# Fitting a minibinder to a TusC homolog

The site on this target, a TusC homolog, poses a mixed chemical problem. Its largely helical surface puts leucines, methionines and alanines among acidic and basic side chains. A partner has to cover greasy surface without stripping water from charges it cannot pair.

Target sequence: MSKICIINTRPPYGSTAAKDALDTALVSASYDQDTSLLFLGDGIYQLMKGQQPEALPQKNPGAMFQALEMYGIENVLLCLEDMLDRGLQESDLTIPVQLLARKEIGGWLGQQDRVFNF

Starting minibinder, 72 residues: MSKKTKEDFVALFAEIYESIFGPSEFLEEALYAVLDKKSKETLLKGLEGLEEVIDEEEKEKIEELKKLVKNA

Predicted structure:
């Protein structure tokens, strides 16, 4: 069983990065890979709770994260400092996450067999 | 879950996913793997969580998915 990390660095809108990352994670998990999502920088905004779920004409890509367990993706991590730098706290996020200090991220990534950056 | 029920689930869930992200070539294969591996309880928990945050226009589809799982 390979350990796969999908890194999310871009916001939920304005590019295909969030879609590409989730598609990759879904395929990885469907082939029984130990799949983790890591949120860094502006990627953390993908996890924000919506303030007005019906307010935008564009669909909220973050909604699909509520179904991660159904996909078999159980490890979701994010950089603590990146979250705090953006004025966010865990209660602002739509799903529970494991917080990593920035200094811990390199070592954690070193435990992965493959890393995909989006 | 019967073959027909799996096909109905996969088709309907793919409609929701693709309405958010656009077409995905591998989504249906991944969904079949999910249905073969996950318990009814895990599937319902995921669908209920999704329903809490998804747009109103998709909630009817989520309710139908929950029925497919409950009746399986």
């Amino acid at each position: 069983m390979s350990k796969i990390c999908i890194i999310n660095t871009r916001p939920p809108y304005g590019s295909t990065a969030a879609k590409d990352a989730l598609d990759t994670a879904l395929v990885s998990a469907s082939y029984d890979q130990d799949t983790s999502l890591l949120f860094l920088g502006d990627g953390i905004y993908q996890l924000m709770k919506g303030q007005q779920p019906e307010a935008l004409p564009q669909k909220n890509p973050g909604a699909m994260f509520q179904a991660l367990e159904m996909y078999g993706i159980e490890n979701v991590l994010l950089c603590l400092e990146d979250m705090l730098d953006r004025g966010l706290q865990e209660s602002d996020l739509t799903i529970p996450v494991q917080l990593l200090a920035r200094k811990e991220i390199g070592g954690w990534l070193g435990q992965q067999d493959r890393v995909f950056n989006f | 879950m019967s073959k027909k029920t799996k096909e109905d689930f996969v088709a309907l869930f793919a409609e929701i996913y693709e309405s958010i992200f656009g077409p995905s070539e591998f989504l249906e294969e991944a969904l079949y793997a999910v249905l073969d591996k996950k318990s009814k309880e895990t599937l319902l928990k995921g669908l209920e969580g999704l329903e809490e945050v998804i747009d109103e226009e998709e909630k009817e589809k989520i309710e139908e998915l929950k029925k497919l799982v409950k009746n399986a």

Every structure and binding outcome here is predicted, and none is measured. Each variant is made from the best design so far, the template, and compared with it. Target residues are labelled as such, and all others belong to the binder.

## Variant 1

A30→G + L31→H + L43→A + E57→D is less likely to bind than the start, by the model. Neither design docks convincingly, so contacts can't explain the drop, though losing leucines and putting glycine in a helix could weaken the fold. The start remains the template.

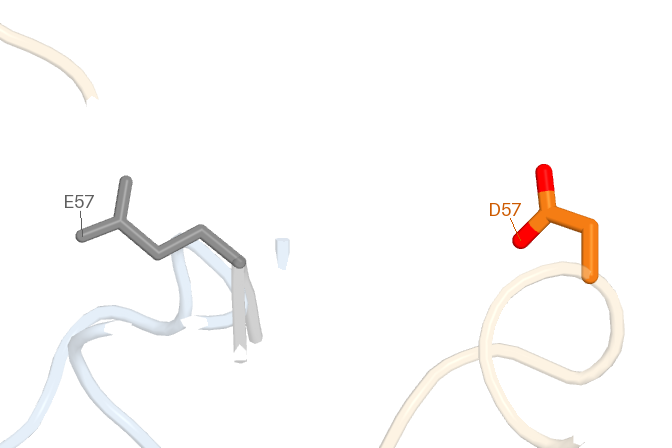
E57→D, with the old binder laid onto the new pose, the old side chain gray and the new one orange; target residues, otherwise blue, are too distant to draw. Each close-up shows one of several predicted models, with close polar atoms joined by dashes; the text goes by what most predictions agree on, which may be fewer bonds.

## Variant 2

F21→Y + K38→R is predicted to boost binding and becomes the template. The binder now settles into a definite position. On helix 1, Y21 lies against target K19, L22, P61 and M64 and hydrogen-bonds to the backbone of that proline. In a loop, R38 rests on target M70 and hydrogen-bonds to its backbone. Both swaps plausibly help anchor the binder, but their shares can't be separated.

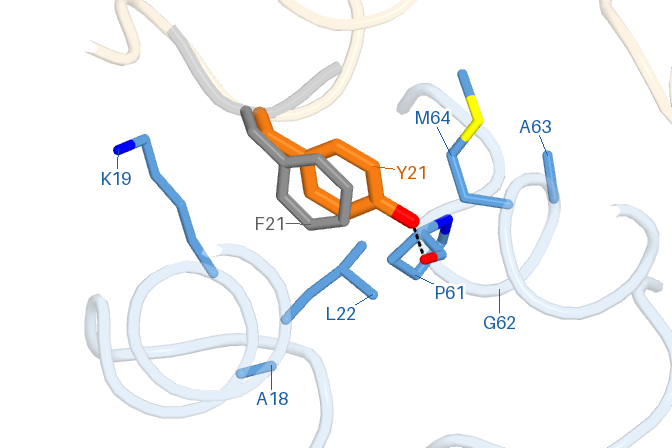
F21→Y among target A18, K19, L22 and P61 through M64.

## Variant 3

With Y21→F + F26→L + E29→Y + A33→L, predicted affinity decreases, and the template stays. The model can no longer place the binder reliably. Besides undoing the tyrosine, these swaps alter helix 2, where the template's F26 meets target V27, E29 grazes target Y31 and A33 sits against target S30. Leucine might crowd that last spot, but any of the four could be responsible.

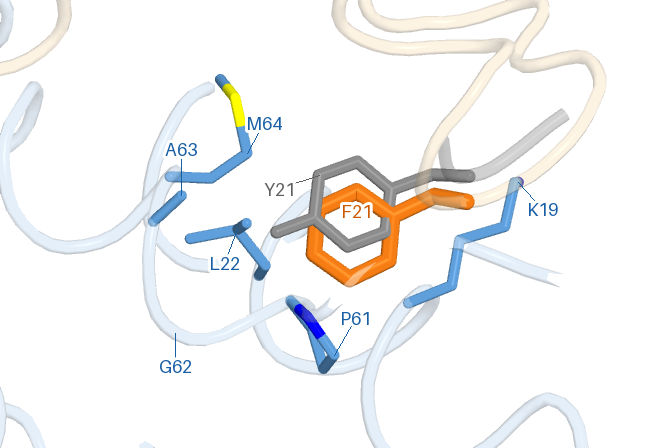
Y21→F beside target K19, L22 and P61 through M64.

## Variant 4

I20→F + Y21→M increases predicted affinity, and both swaps carry forward. Where I20 reaches only target K59, F20 also covers target A63 and M64. M21 keeps the tyrosine's packing partners without its hydrogen bond, so that bond is dispensable here. A broad ring next to a flexible methionine probably follows this patch's contours better.

Elsewhere, K37 gains packing against target D32, while F13 leaves target M64, L50 leaves target A63 and V53 loses a backbone hydrogen bond to target N60.

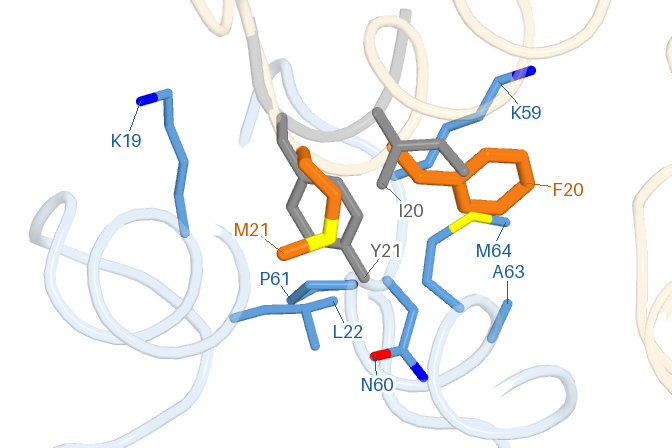
I20→F + Y21→M with target K19, L22, K59, P61, A63 and M64.

## Variant 5

Y17→N + S19→D + K37→R + K45→L is far less likely to bind, by the model, and is dropped. No dependable complex emerges. In the template, Y17 covers target L22, L26 and M64 while hydrogen-bonding to target D23, a double job for which asparagine is probably too short. Leucine cannot replace K45's salt bridge to target E69. The changes at S19, near target K59, and at K37, paired with target D32, may add to the damage.

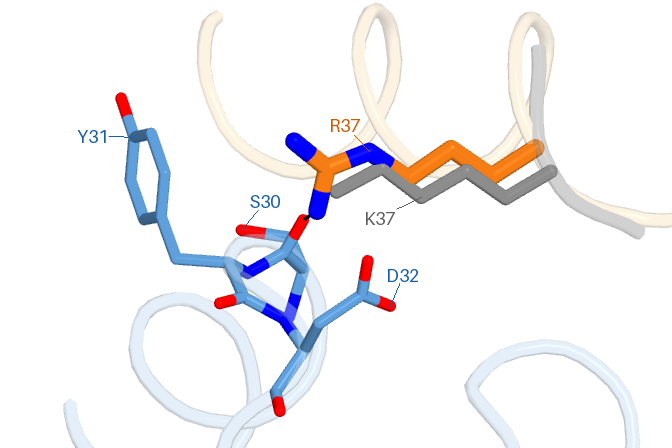
K37→R near target S30, Y31 and D32.

## Variant 6

F26→L + K37→A + K45→Q + I54→L is predicted to diminish binding sharply, leaving the template in place. Docking becomes uncertain. The lysine swaps remove the charges that pair with target D32 and E69, which makes them natural suspects. However, the side chains against target V27 (F26) and at the edge of target M64 (I54) change too.

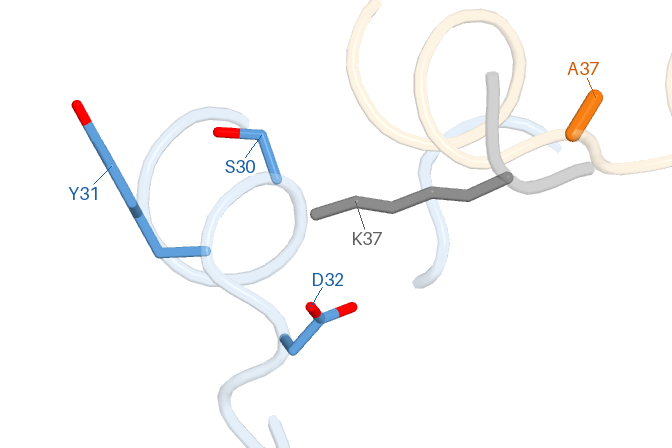
K37→A by target S30, Y31 and D32, with the variant laid onto the template's pose.

## Variant 7

S24→A + L43→I brings a large decrease in predicted affinity and is not kept. The loop serine hydrogen-bonds to target D23, whereas alanine only brushes target K19 and D23. On helix 3, I43 still meets target M70, though L50 loses target A67. A new hydrogen bond from R38 to the backbone of target Y71 doesn't compensate. The missing hydroxyl is a plausible cause, as is isoleucine's branched shape, which suits helices less well than leucine's.

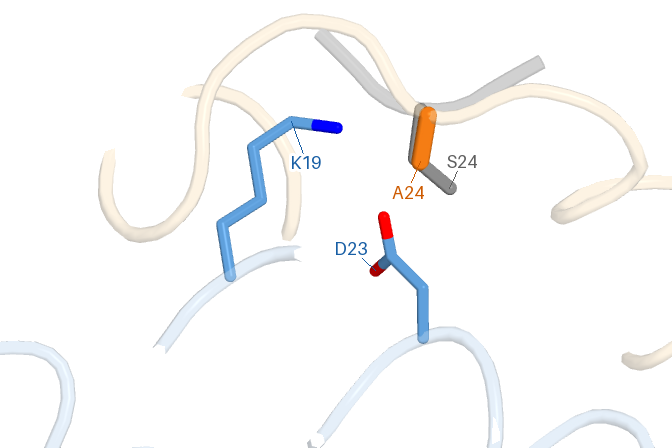
S24→A next to target K19 and D23.

## Variant 8

R38→P alone makes binding much less likely, by the model, so arginine stays. The binder loses its defined placement. Proline lacks the reach and the hydrogen-bond donors that let R38 lie on target M70 and engage its backbone. It also restricts the loop between helices 2 and 3, so lost contact and altered geometry may both matter.

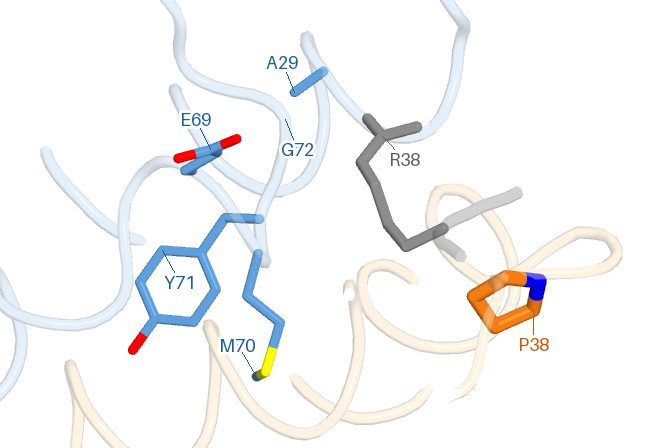
R38→P with target A29 and E69 through G72, the variant overlaid on the template's pose.

## Variant 9

For K37→L, predicted affinity decreases steeply, and the template keeps its lysine. Leucine still touches target S30 and D32, but it can neither hydrogen-bond to the serine's backbone nor form a salt bridge with the aspartate. R38 picks up a salt bridge to target D32 without rescuing the design, while F13 loses target Y71 and V34 loses target M70. This single swap suggests that the end of helix 2 needs lysine's polar tip as well as its bulk.

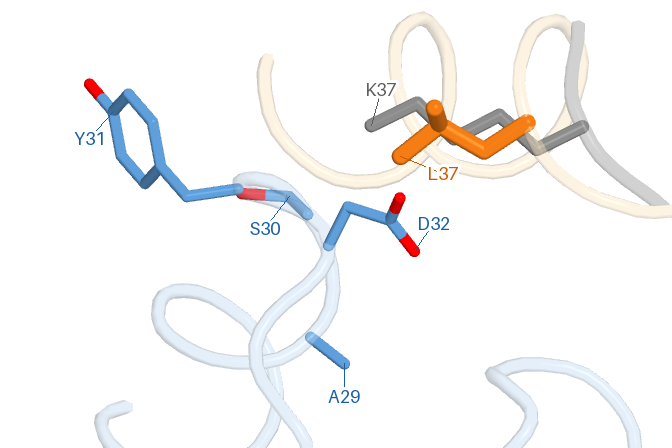
K37→L against target A29 through D32.

## Variant 10

E48→N leaves predicted affinity essentially unchanged and is not adopted. Neither side chain at this helix 3 position keeps in contact with the target, which probably explains why removing the charge matters so little.

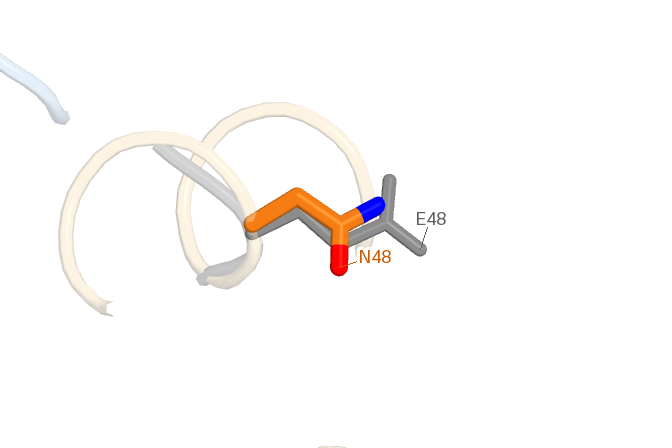
E48→N, with no target residue near enough to draw.

## Variant 11

F26→T is more likely to bind, by the model, and becomes the template. Threonine meets target V27 just as phenylalanine does, and a hydrogen bond from E29 to target Y31 disappears. The contacts don't explain the gain, but they do indicate that this helix 2 position can reach the valine without an aromatic ring.

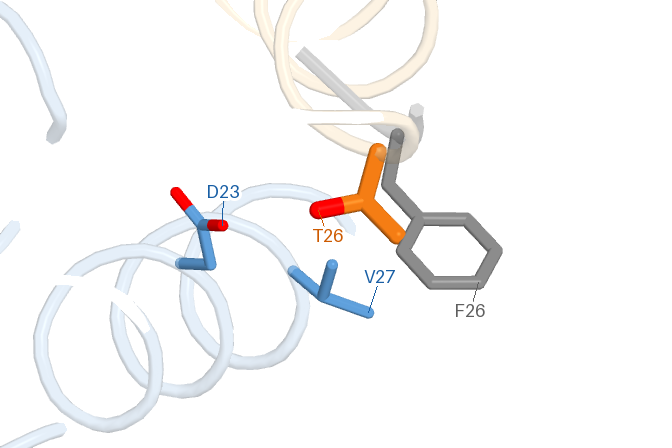
F26→T beside target D23 and V27.

## Variant 12

E58→D is predicted to boost binding and carries forward. Either acid on helix 4 forms a salt bridge with target K59. With the shorter one, S19 gains packing against that lysine and D55 gives up its salt bridge to it. Aspartate may hold the lysine in a position that better suits helix 1.

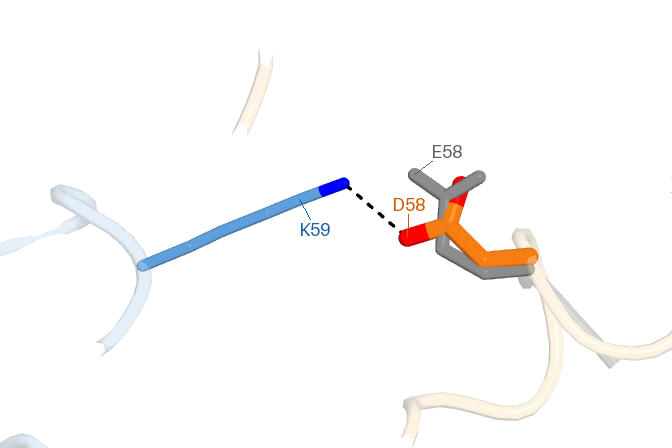
E58→D with target K59.

## Variant 13

With F20→G + M21→S + G46→A + G49→V, predicted affinity decreases greatly, so the template stands. The model finds no trustworthy binding mode. Glycine and serine remove most of the bulk that covers target A18, K19, L22, K59, P61, A63 and M64. That is the likeliest cause, although enlarging the helix 3 glycines, both close to target Q66, could contribute.

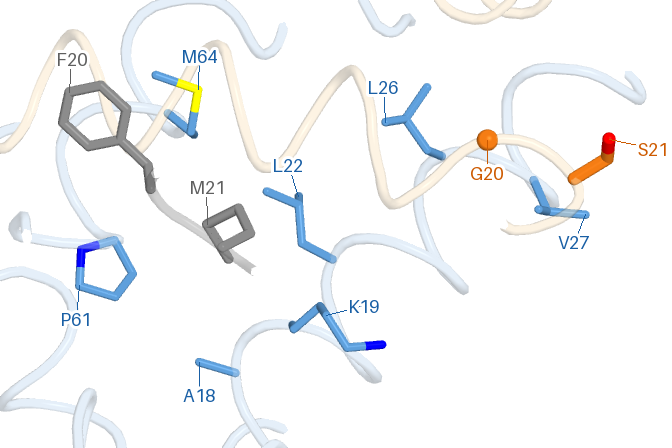
F20→G + M21→S near target A18, K19, L22, P61 and M64, with the variant laid onto the template's pose.

## Variant 14

S24→E + L50→I strongly diminishes predicted binding and is discarded. E24 gains a salt bridge to target K19, but it replaces serine's hydrogen bond to target D23 with a negative charge beside that acid. I50 keeps target M64 and A67 and adds target Q66, while S19 lets go of target K59 and T26 of target V27. Repulsion plausibly outweighs the new salt bridge, though the isoleucine can't be cleared of blame.

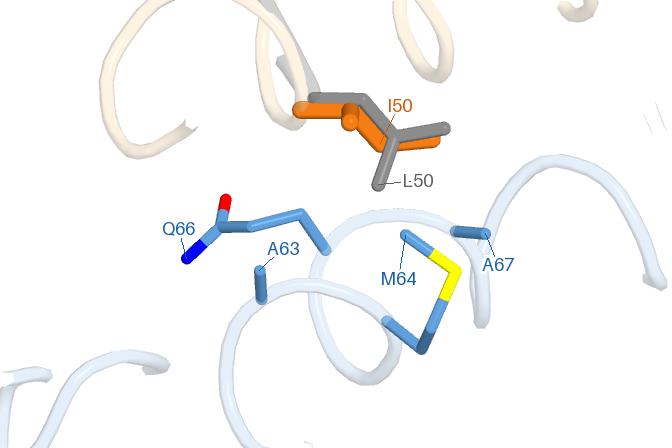
L50→I among target A63, M64, Q66 and A67.

## Variant 15

D36→E + G49→A + I54→V + E60→K increases predicted affinity, and all four swaps join the template. A49 rests against target Q66, which glycine only skims. Positions 36 and 60 have no lasting target contact before or after, and V54 gives up a marginal one with target M64. Alanine is an appealing explanation, since it adds packing and generally stabilizes helices, but no variant tests it alone.

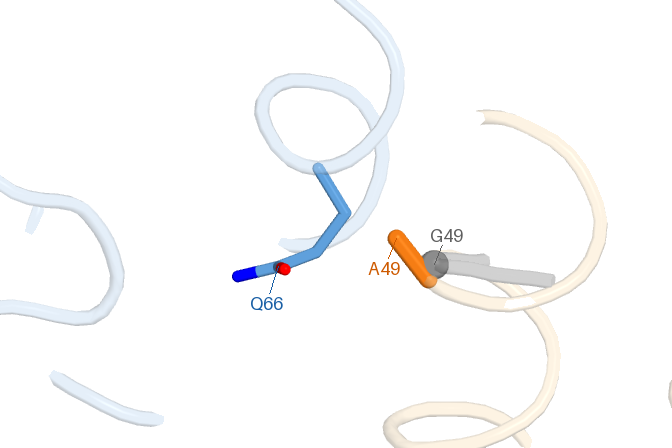
G49→A next to target Q66.

## Variant 16

L43→D is far less likely to bind, by the model, and leucine is retained. The binder no longer docks with any certainty. L43 lies against target M70, and a carboxylate there would probably have to shed water with no countercharge in return. Aspartate may also destabilize helix 3.

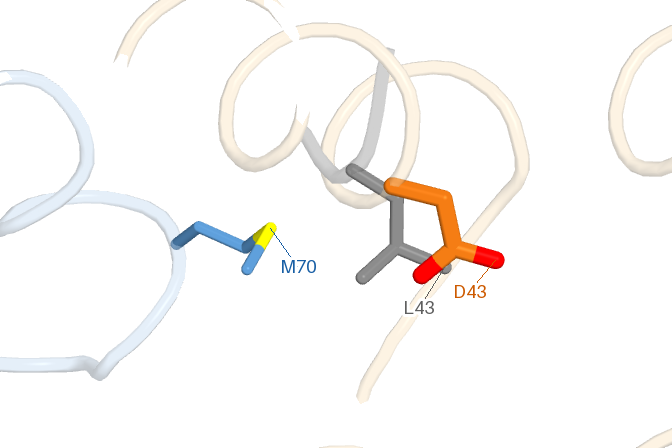
L43→D by target M70, the variant overlaid on the template's pose.

## Variant 17

After E64→K, predicted binding is about the same, and the template is unchanged. This helix 4 position makes no sustained contact with the target in either form, consistent with its tolerating a full charge reversal.

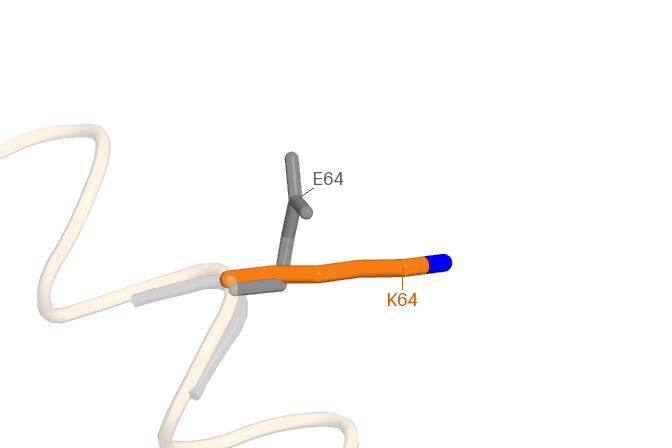
E64→K, with no target residue in drawing range.

## Variant 18

E41→K has no appreciable effect on predicted affinity, so glutamate stays. Although position 41 shares helix 3 with interface residues such as L43, neither side chain steadily engages the target. Being close in sequence to a sensitive position need not make a residue sensitive.

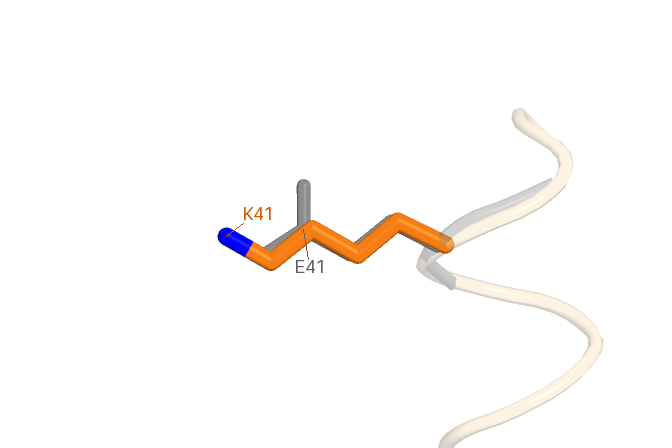
E41→K, with no target residue close enough to show.

## Variant 19

G22→K + K45→N is predicted to diminish binding severely and is not carried forward. No reliable pose remains. Asparagine cannot keep K45's salt bridge to target E69. Meanwhile, G22 sits in a loop that grazes target K19, where lysine could both bring like charges together and hinder a turn that glycine allows. Either swap could account for the loss.

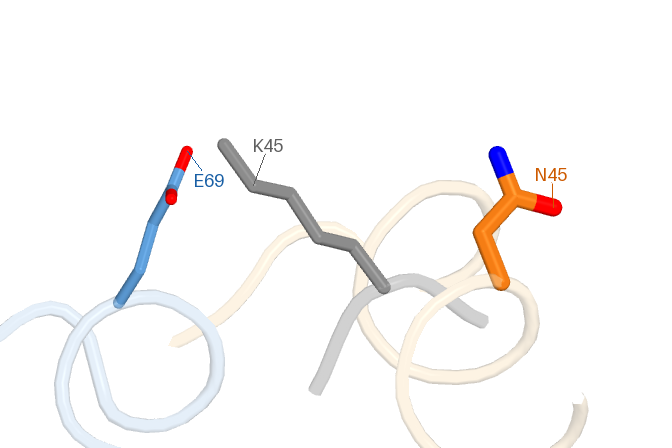
K45→N near target E69, with the variant laid onto the template's pose.

## What this target wants

The best design is variant 15, which is far more likely to bind than the start, by the model. It carries I20→F + F21→M + F26→T + D36→E + K38→R + G49→A + I54→V + E58→D + E60→K.

Final sequence: MSKKTKEDFVALFAEIYESFMGPSETLEEALYAVLEKRSKETLLKGLEALEEVVDEEDKKKIEELKKLVKNA

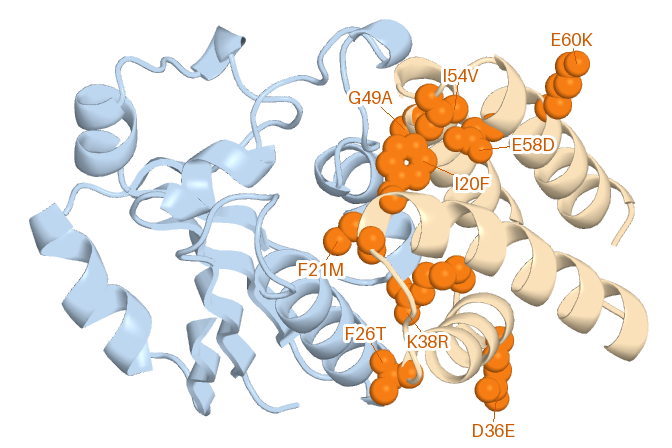
The final complex, with the target pale blue, the binder pale orange and side chains that differ from the start as orange spheres.

The predictions favor broad nonpolar coverage around target M64 and M70. On helix 1, aromatic Y17 and F20 and flexible M21 gather around target M64, with Y17 and M21 also covering target L22. F13, V34, L43 and the long side chain of R38 surround target M70. Small A49 and aliphatic L50 and V53 follow the target helix from A63 to A67, and a modest threonine at 26 is preferred to phenylalanine against target V27.

They also favor a matched partner for the nearby charges: hydroxyls at 17 and 24 for target D23, lysines at 37 and 45 for target D32 and E69 respectively, and aspartate at 58 for target K59. Single swaps support the choices at 26, 37, 38, 43 and 58, while the rest depend on combined swaps or modelled contacts.

Positions 41, 48 and 64 tolerate the charge changes tried. The clearest things to avoid, by the model, are leucine in place of K37, proline at 38 and aspartate at 43. With less certainty, the predictions also argue against an acid at 24, a neutral residue at 45 and stripping the bulk from 17, 20 or 21.